# Reading a nanobody interface on single-stranded DNA-binding protein

The target is a single-stranded DNA-binding protein, from a family that coats and protects exposed DNA strands. The sequence used here may be just one domain of it.

Target sequence: MTTLFANTVTLRGFLGKDAEAPPSGNIRNDSFAVLLLATVSGIWDLGANEWHPRTDWHRIICPGPFFCGLVRGMRRGEYLEIEGELRNQSDPRTVVVAGEFHSVSKNTDTVHAVRIQRLDRPDALVDFGEDG

The site combines a helical stretch, which presents the hydrophobic side chains of phenylalanine and leucine, with a nearby strand that offers backbone hydrogen bonds and two arginines. The binder is a 124-residue nanobody whose three variable loops are called CDR1, CDR2 and CDR3.

Starting nanobody: EVQLVESGGRLVRTGGSLRLSCAASGFTVYSYDMGWFRQAPGKEREVVAAIGQSTGVTWHADFVKGRFTISRDNAKNTVYLQMNSLKPEDTAVYYCAARKALYYRLLEENFDYWGQGTQVTVSS

Residues are numbered sequentially along each chain, without an antibody numbering scheme. At the start, CDR2 lies against the target's Pro65, Phe66 and Leu70. CDR3 also reaches this helix, and it forms backbone hydrogen bonds with Val114 and Ile116 in the target's strand.

Every statement about binding comes from a prediction, and the structures too are computed rather than measured. Each round makes one or more swaps in the current lead, the best nanobody so far, and compares the variant with it.

## 1. Tryptophan in place of Gly52

With tryptophan in place of Gly52 in CDR2, the nanobody is predicted to bind worse. Glycine has no side chain and only grazes the target's Phe66. The variant cannot be placed reliably, so its contacts are unknown, but a large double ring may not fit so close to the helix. Glycine stays.

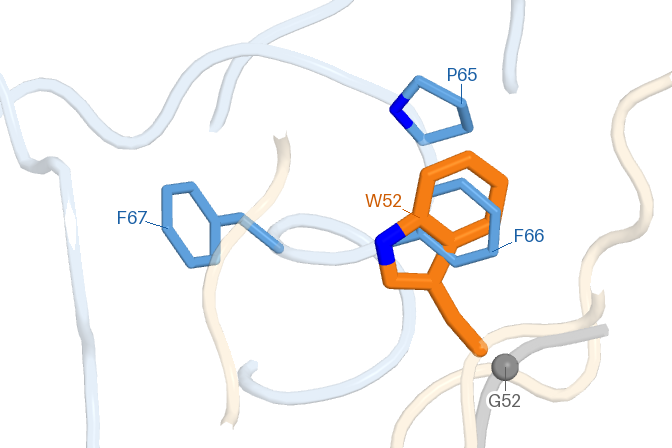
Tryptophan in place of Gly52, laid onto the earlier design's pose, with the old residue gray, the new one orange and the target's Pro65, Phe66 and Phe67 blue. Here and below, any dashes link polar atoms that lie close in one sampled model; the discussion ignores those that don't recur across predictions.

## 2. Isoleucine in place of Val57

Isoleucine in place of Val57 leaves predicted binding about the same. This CDR2 valine rests against the target's Pro65. Isoleucine is similarly branched and one carbon larger, which may explain the tolerance, although its position in the complex is uncertain. The current lead is unchanged.

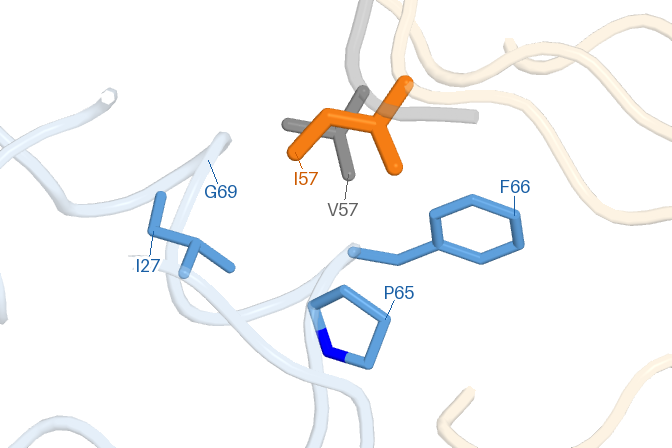
Isoleucine in place of Val57, with the target's Ile27, Pro65, Phe66 and Gly69.

## 3. Tyrosine in place of Ala50

A variant with tyrosine in place of Ala50, in CDR2, is predicted to bind worse. Alanine's methyl group touches the ring of the target's Phe66. No dependable model shows where tyrosine goes, but a space suited to a methyl group could easily be too tight for it. The swap is dropped.

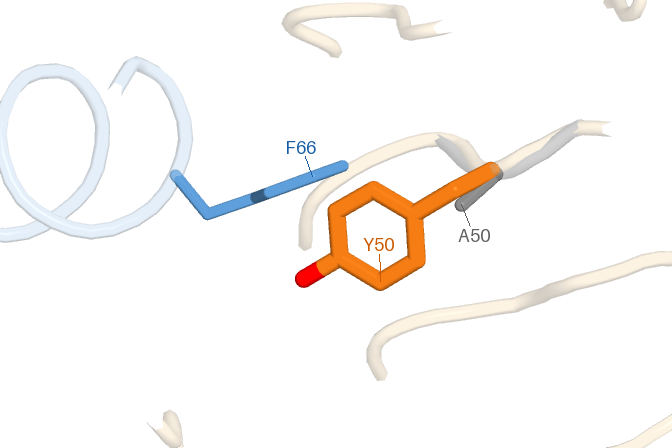
Tyrosine in place of Ala50, laid onto the earlier design's pose beside the target's Phe66.

## 4. Tryptophan in place of Asp33

In CDR1, tryptophan in place of Asp33 makes predicted binding worse. The aspartate has no consistent contact with the target, and the variant's placement is unresolved, so the contacts do not explain the loss. Asp33 is kept.

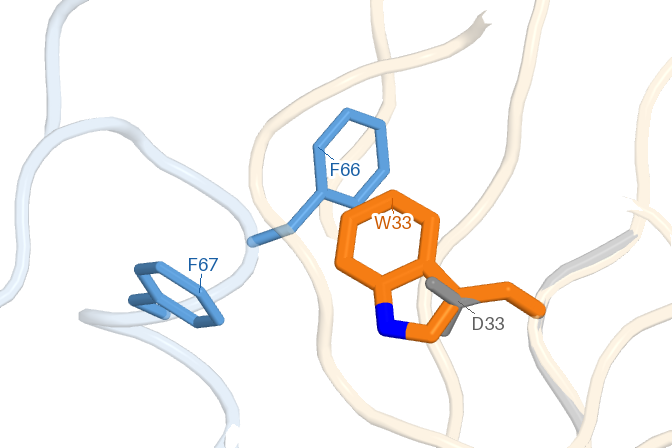
Tryptophan in place of Asp33, laid onto the earlier design's pose, with the target's Phe66 and Phe67.

## 5. Methionine in place of Leu106

Methionine in place of Leu106, in CDR3, is predicted to bind about as well as the current lead. Both side chains lie against the target's Phe66, and the nanobody's Tyr104 loses a contact with target Gly64 at no evident cost. A flexible hydrophobic chain of similar size seems to do the same job. With nothing gained, leucine remains.

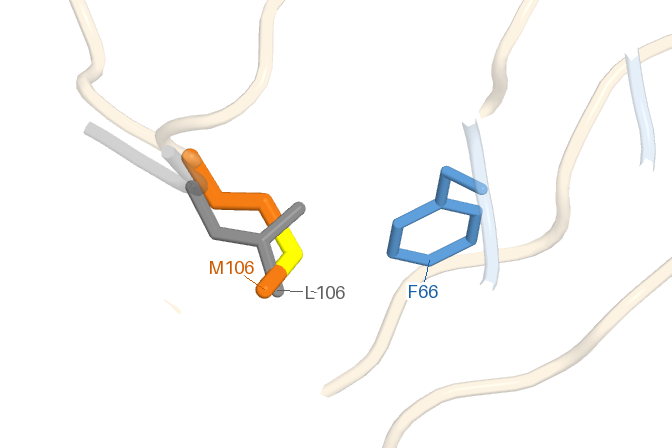
Methionine in place of Leu106, beside the target's Phe66.

## 6. Tyrosine in place of Leu106

With tyrosine in place of Leu106, the design is predicted to bind worse. Leucine and methionine both meet the target's Phe66, whereas the tyrosine variant yields no trustworthy arrangement. A rigid ring with a polar tip may suit this spot less well than a nonaromatic hydrophobic chain. The starting design is still the current lead.

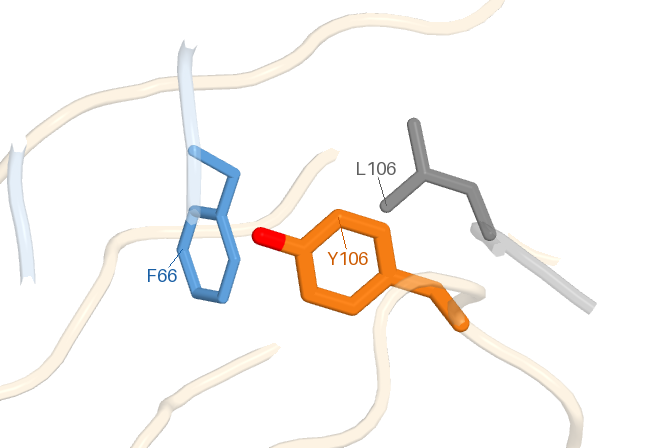
Tyrosine in place of Leu106, beside the target's Phe66.

## 7. Glutamate in place of Ser54

With glutamate in place of Ser54, in CDR2, the design is predicted to bind better. Serine makes no steady contact, while the longer glutamate touches the target's Leu70 and forms a salt bridge, a pairing of opposite charges, with its Arg118. The nanobody's Leu102 also trades a contact with target Phe66 for one with Ile116. Reaching the arginine is a plausible source of the gain, and this variant becomes the current lead.

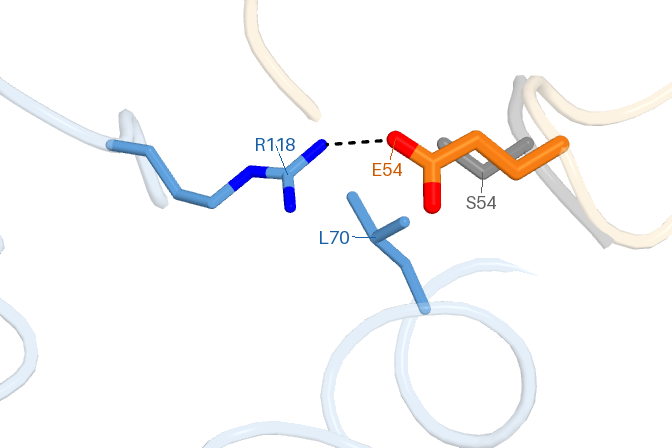
Glutamate in place of Ser54, with the target's Leu70 and Arg118.

## 8. Asparagine in place of Ala50

Asparagine in place of Ala50 is predicted to bind worse. It still touches the target's Phe66, and the nanobody's Leu102 regains contact with that ring. However, nanobody residues Glu54, Leu102 and Tyr104 lose their packing against target Leu70, Ile116 and Gly64, respectively. A larger, polar group beside the phenylalanine may unsettle the wider fit. Alanine stays.

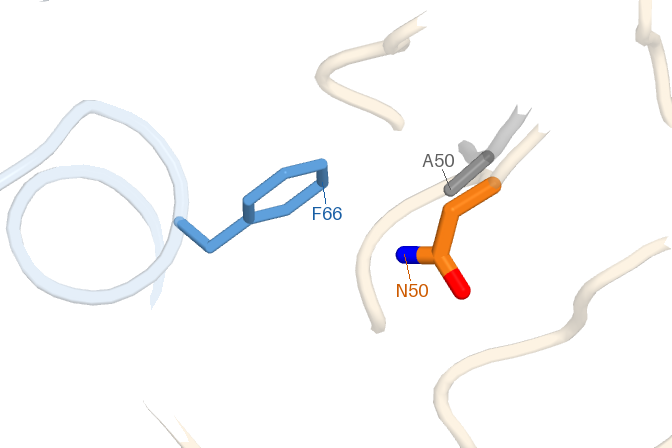
Asparagine in place of Ala50, beside the target's Phe66.

## 9. Tyrosine in place of Ala101, leucine in place of Tyr104

This round puts tyrosine in place of Ala101 and leucine in place of Tyr104, both in CDR3, and the variant is predicted to bind far worse. In the current lead, Ala101 lies against the target's Arg115 and Gln117. Tyr104 meets target Pro63, Gly64 and Phe67, and its backbone bonds to that of Val114.

Both swaps therefore fall where CDR3 runs along the target's strand, and they might disturb that pairing. There is no reliable structure to check, and neither swap can be blamed alone. Both are discarded.

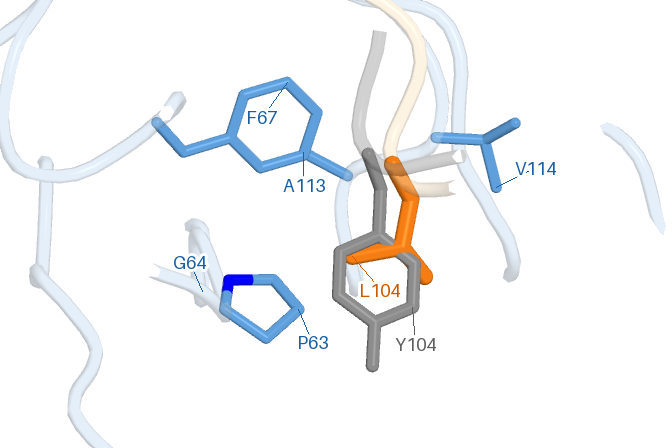
Leucine in place of Tyr104, with the target's Pro63, Gly64, Phe67, Ala113 and Val114.

## 10. Tryptophan in place of Ala50

Given tryptophan in place of Ala50, the nanobody is predicted to bind far worse. What replaces alanine's contact with target Phe66 is unclear, because the complex cannot be modelled with confidence. Asparagine, tyrosine and tryptophan all lose here, and the largest loses heavily, which suggests a tight space. The current lead stands.

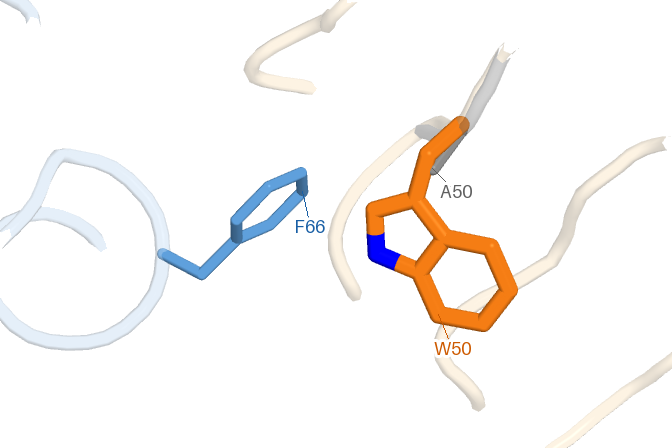
Tryptophan in place of Ala50, laid onto the earlier design's pose beside the target's Phe66.

## 11. Methionine in place of Ala50, tyrosine in place of Ala101

Combining methionine in place of Ala50 with tyrosine in place of Ala101 worsens predicted binding. The first alanine meets the target's Phe66 and the second its Arg115 and Gln117, while the new contacts are undetermined. Crowding at position 50 would fit the earlier rounds, but either swap could be responsible. Neither is kept.

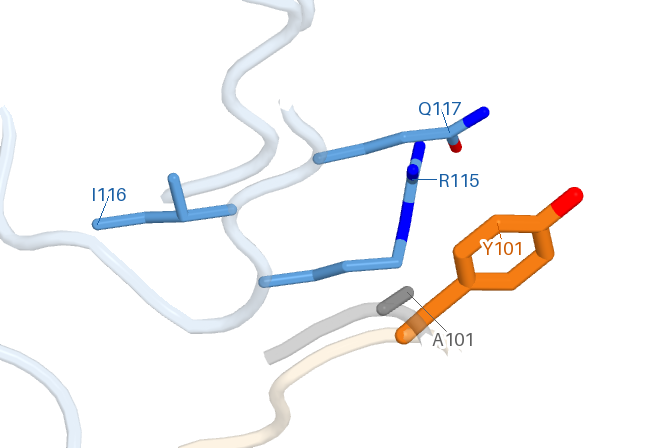
Tyrosine in place of Ala101, with the target's Arg115, Ile116 and Gln117.

## 12. Serine in place of Thr55, tryptophan in place of Ala101

The variant with serine in place of Thr55, in CDR2, and tryptophan in place of Ala101 is predicted to bind worse. Both positions keep their target partners: Gly69 for serine, and Arg115 and Gln117 for tryptophan. Elsewhere, the nanobody's Gln53 and Glu54 lose touch with target Leu70, and its Leu102 shifts its packing from target Ile116 to Phe66.

Bulk at position 101 might displace the loops, or threonine's methyl group might be missed. This pair cannot separate the two possibilities, and both swaps are dropped.

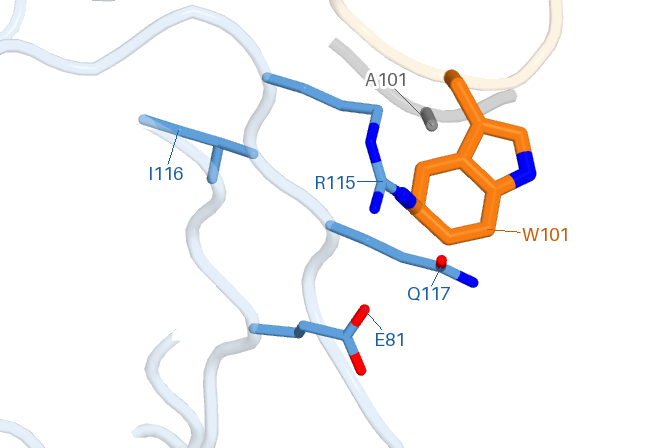
Tryptophan in place of Ala101, with the target's Glu81, Arg115, Ile116 and Gln117.

## 13. Asparagine in place of Gly52, valine in place of Leu102

The variant with asparagine in place of Gly52 and valine in place of Leu102, in CDR3, is predicted to bind better. Where glycine hardly reaches the target, asparagine touches Phe66 and Gly69 and hydrogen-bonds to the Phe66 backbone. Valine keeps leucine's contacts with target Phe67 and Leu70 and the backbone bond to Ile116, but its side chain meets Phe66 instead of Ile116.

The nanobody's Thr55 and Lys100 gain contacts with target Arg72 and Gln117, while its Glu54 and Val57 lose theirs with Leu70 and Pro65. Both swaps enter the current lead, though this round cannot assign credit to either.

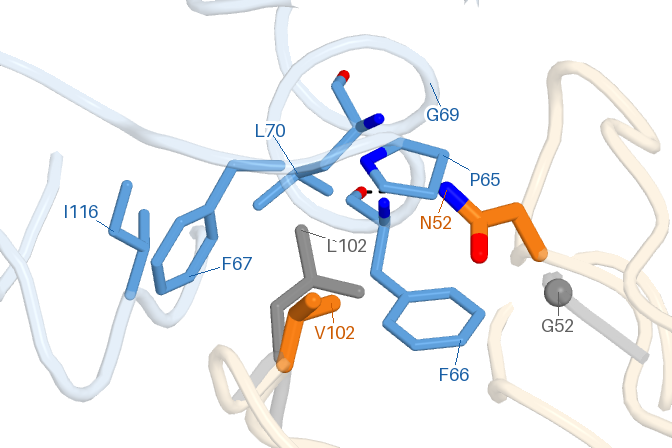
Valine in place of Leu102 and asparagine in place of Gly52, with the target's Pro65, Phe66, Phe67, Gly69, Leu70 and Ile116.

## 14. Glycine in place of Asn52

With glycine in place of Asn52, the nanobody is predicted to bind far better. Position 52 gives up its hydrogen bond and once more only brushes the target's Phe66, while the nanobody's Val57 gains a contact with that ring. As with tryptophan, a side chain here may crowd the helix or hinder a loop shape that glycine allows. An extra hydrogen bond does not guarantee a better interface.

This variant becomes the current lead. It differs from the lead of round 7 only by Val102, so the gain over that design belongs to valine, whose shorter side chain perhaps lets the surfaces sit closer.

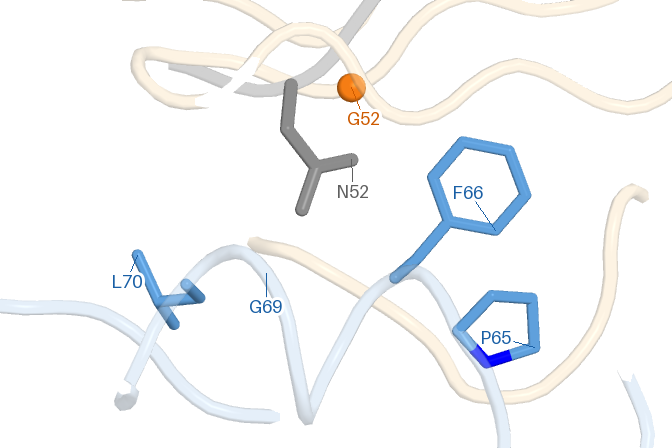
Glycine in place of Asn52, with the target's Pro65, Phe66, Gly69 and Leu70.

## 15. Valine in place of Tyr104

Predicted binding hardly changes with valine in place of Tyr104. Valine preserves the contacts with target Pro63 and Phe67 and the backbone bond to Val114, and adds packing against Val114. The aromatic ring therefore seems dispensable. This casts suspicion on Tyr101 in round 9, although that round uses leucine at 104 and a different lead. Tyr104 is retained.

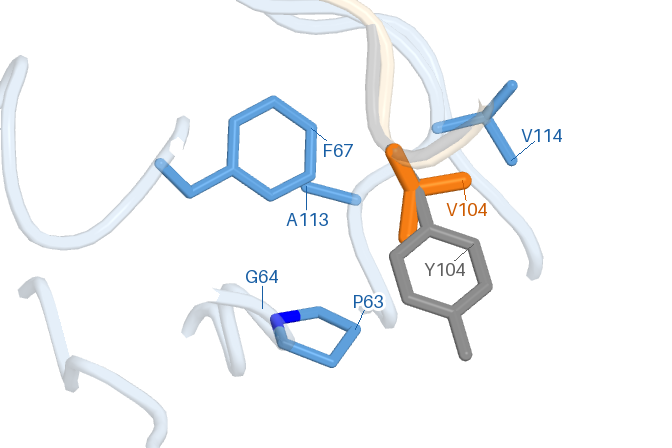
Valine in place of Tyr104, with the target's Pro63, Gly64, Phe67, Ala113 and Val114.

## 16. Lysine in place of Tyr103

Lysine in place of Tyr103, in CDR3, is predicted to bind worse. Both residues lie against the target's Arg115, so the difference is probably chemical. An aromatic ring can interact favorably with arginine's flat, positively charged end, whereas lysine brings a second positive charge. Tyrosine stays.

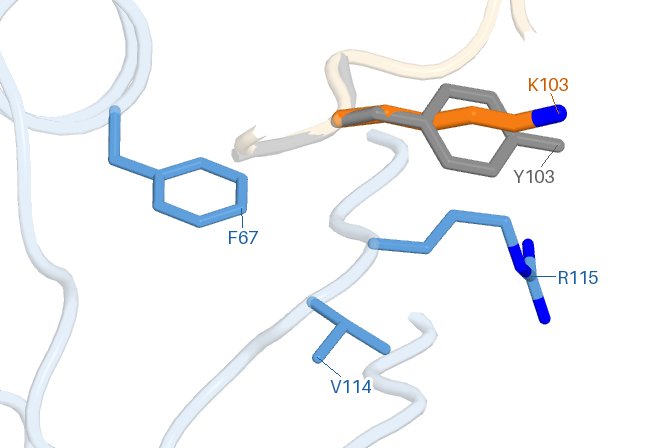
Lysine in place of Tyr103, with the target's Phe67, Val114 and Arg115.

## 17. Glutamine in place of Glu54

Glutamine in place of Glu54 makes little difference to predicted binding. The salt bridge with the target's Arg118 becomes a hydrogen bond, and the nanobody's Val57 regains contact with target Pro65. Glutamine has glutamate's length without its charge, so reach and a polar tip appear sufficient. The current lead keeps glutamate.

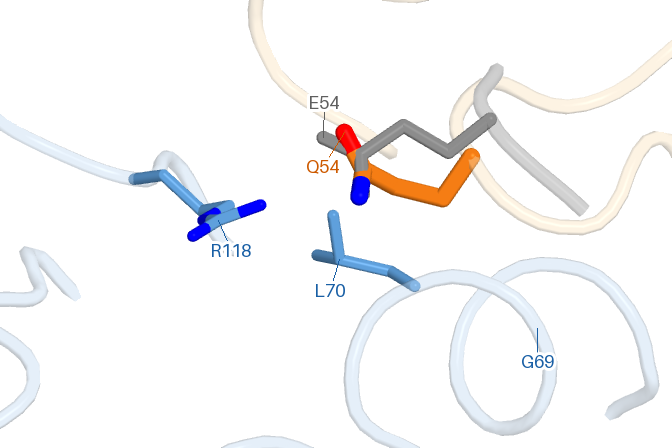
Glutamine in place of Glu54, with the target's Gly69, Leu70 and Arg118.

## 18. Tryptophan in place of Tyr104

With tryptophan in place of Tyr104, the design is predicted to bind about equally well. The larger ring meets the same target residues, Pro63 and Phe67, and the backbone bond to Val114 persists. This position seems to have room for hydrophobic side chains of quite different sizes. The swap is not carried forward.

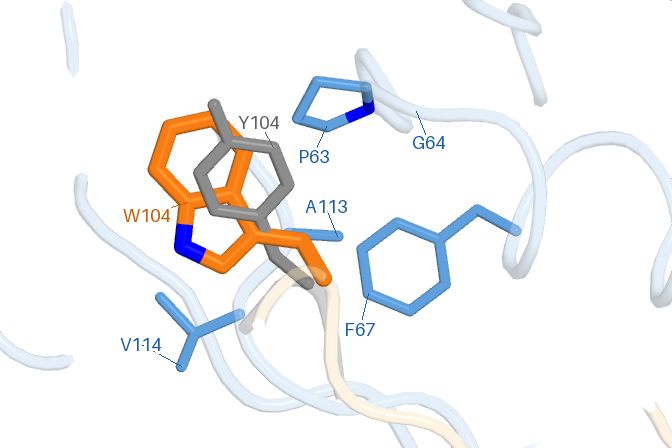
Tryptophan in place of Tyr104, with the target's Pro63, Gly64, Phe67, Ala113 and Val114.

## The best design and what the target wants

The best design of the series is the lead from round 14, with glutamate in place of Ser54 and valine in place of Leu102. It is predicted to bind far better than the start, and its interface is modelled with confidence.

Final nanobody: EVQLVESGGRLVRTGGSLRLSCAASGFTVYSYDMGWFRQAPGKEREVVAAIGQETGVTWHADFVKGRFTISRDNAKNTVYLQMNSLKPEDTAVYYCAARKAVYYRLLEENFDYWGQGTQVTVSS

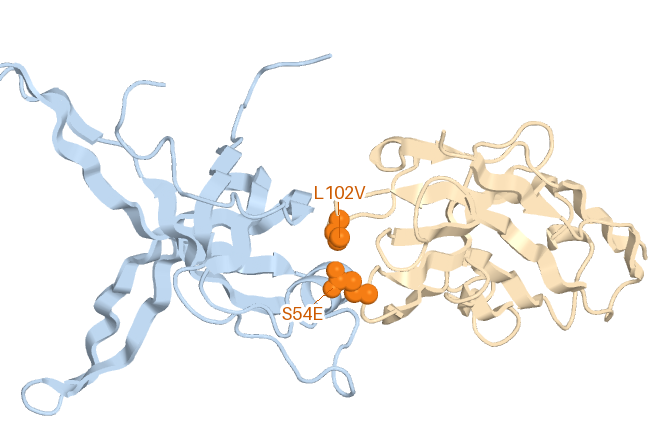
The whole final complex, with the target pale blue, the nanobody pale orange and the changed side chains, Glu54 and Val102, as orange spheres.

Along the target's strand, the predictions favor a CDR3 that forms backbone hydrogen bonds from positions 102 and 104 to target Ile116 and Val114. At 102, compact valine does better than leucine against the target's Phe66, Phe67 and Leu70. At 104, tyrosine, valine and tryptophan serve about equally. At 103, tyrosine is preferred to a positively charged lysine beside target Arg115. Alanine is the safer choice at 101, though the aromatic alternatives appear only alongside other swaps.

Around the target's Phe66, the predictions favor a close hydrophobic fit from the nanobody's Ala50, Val57, Trp59 and Leu106. Position 50 does best small and position 52 as glycine, while 106 accepts leucine or methionine. Nearby, position 54 benefits from a polar side chain long enough to reach target Arg118, either glutamate or glutamine. The predictions argue against added bulk at 50 or 52, tyrosine at 106 and tryptophan at 33.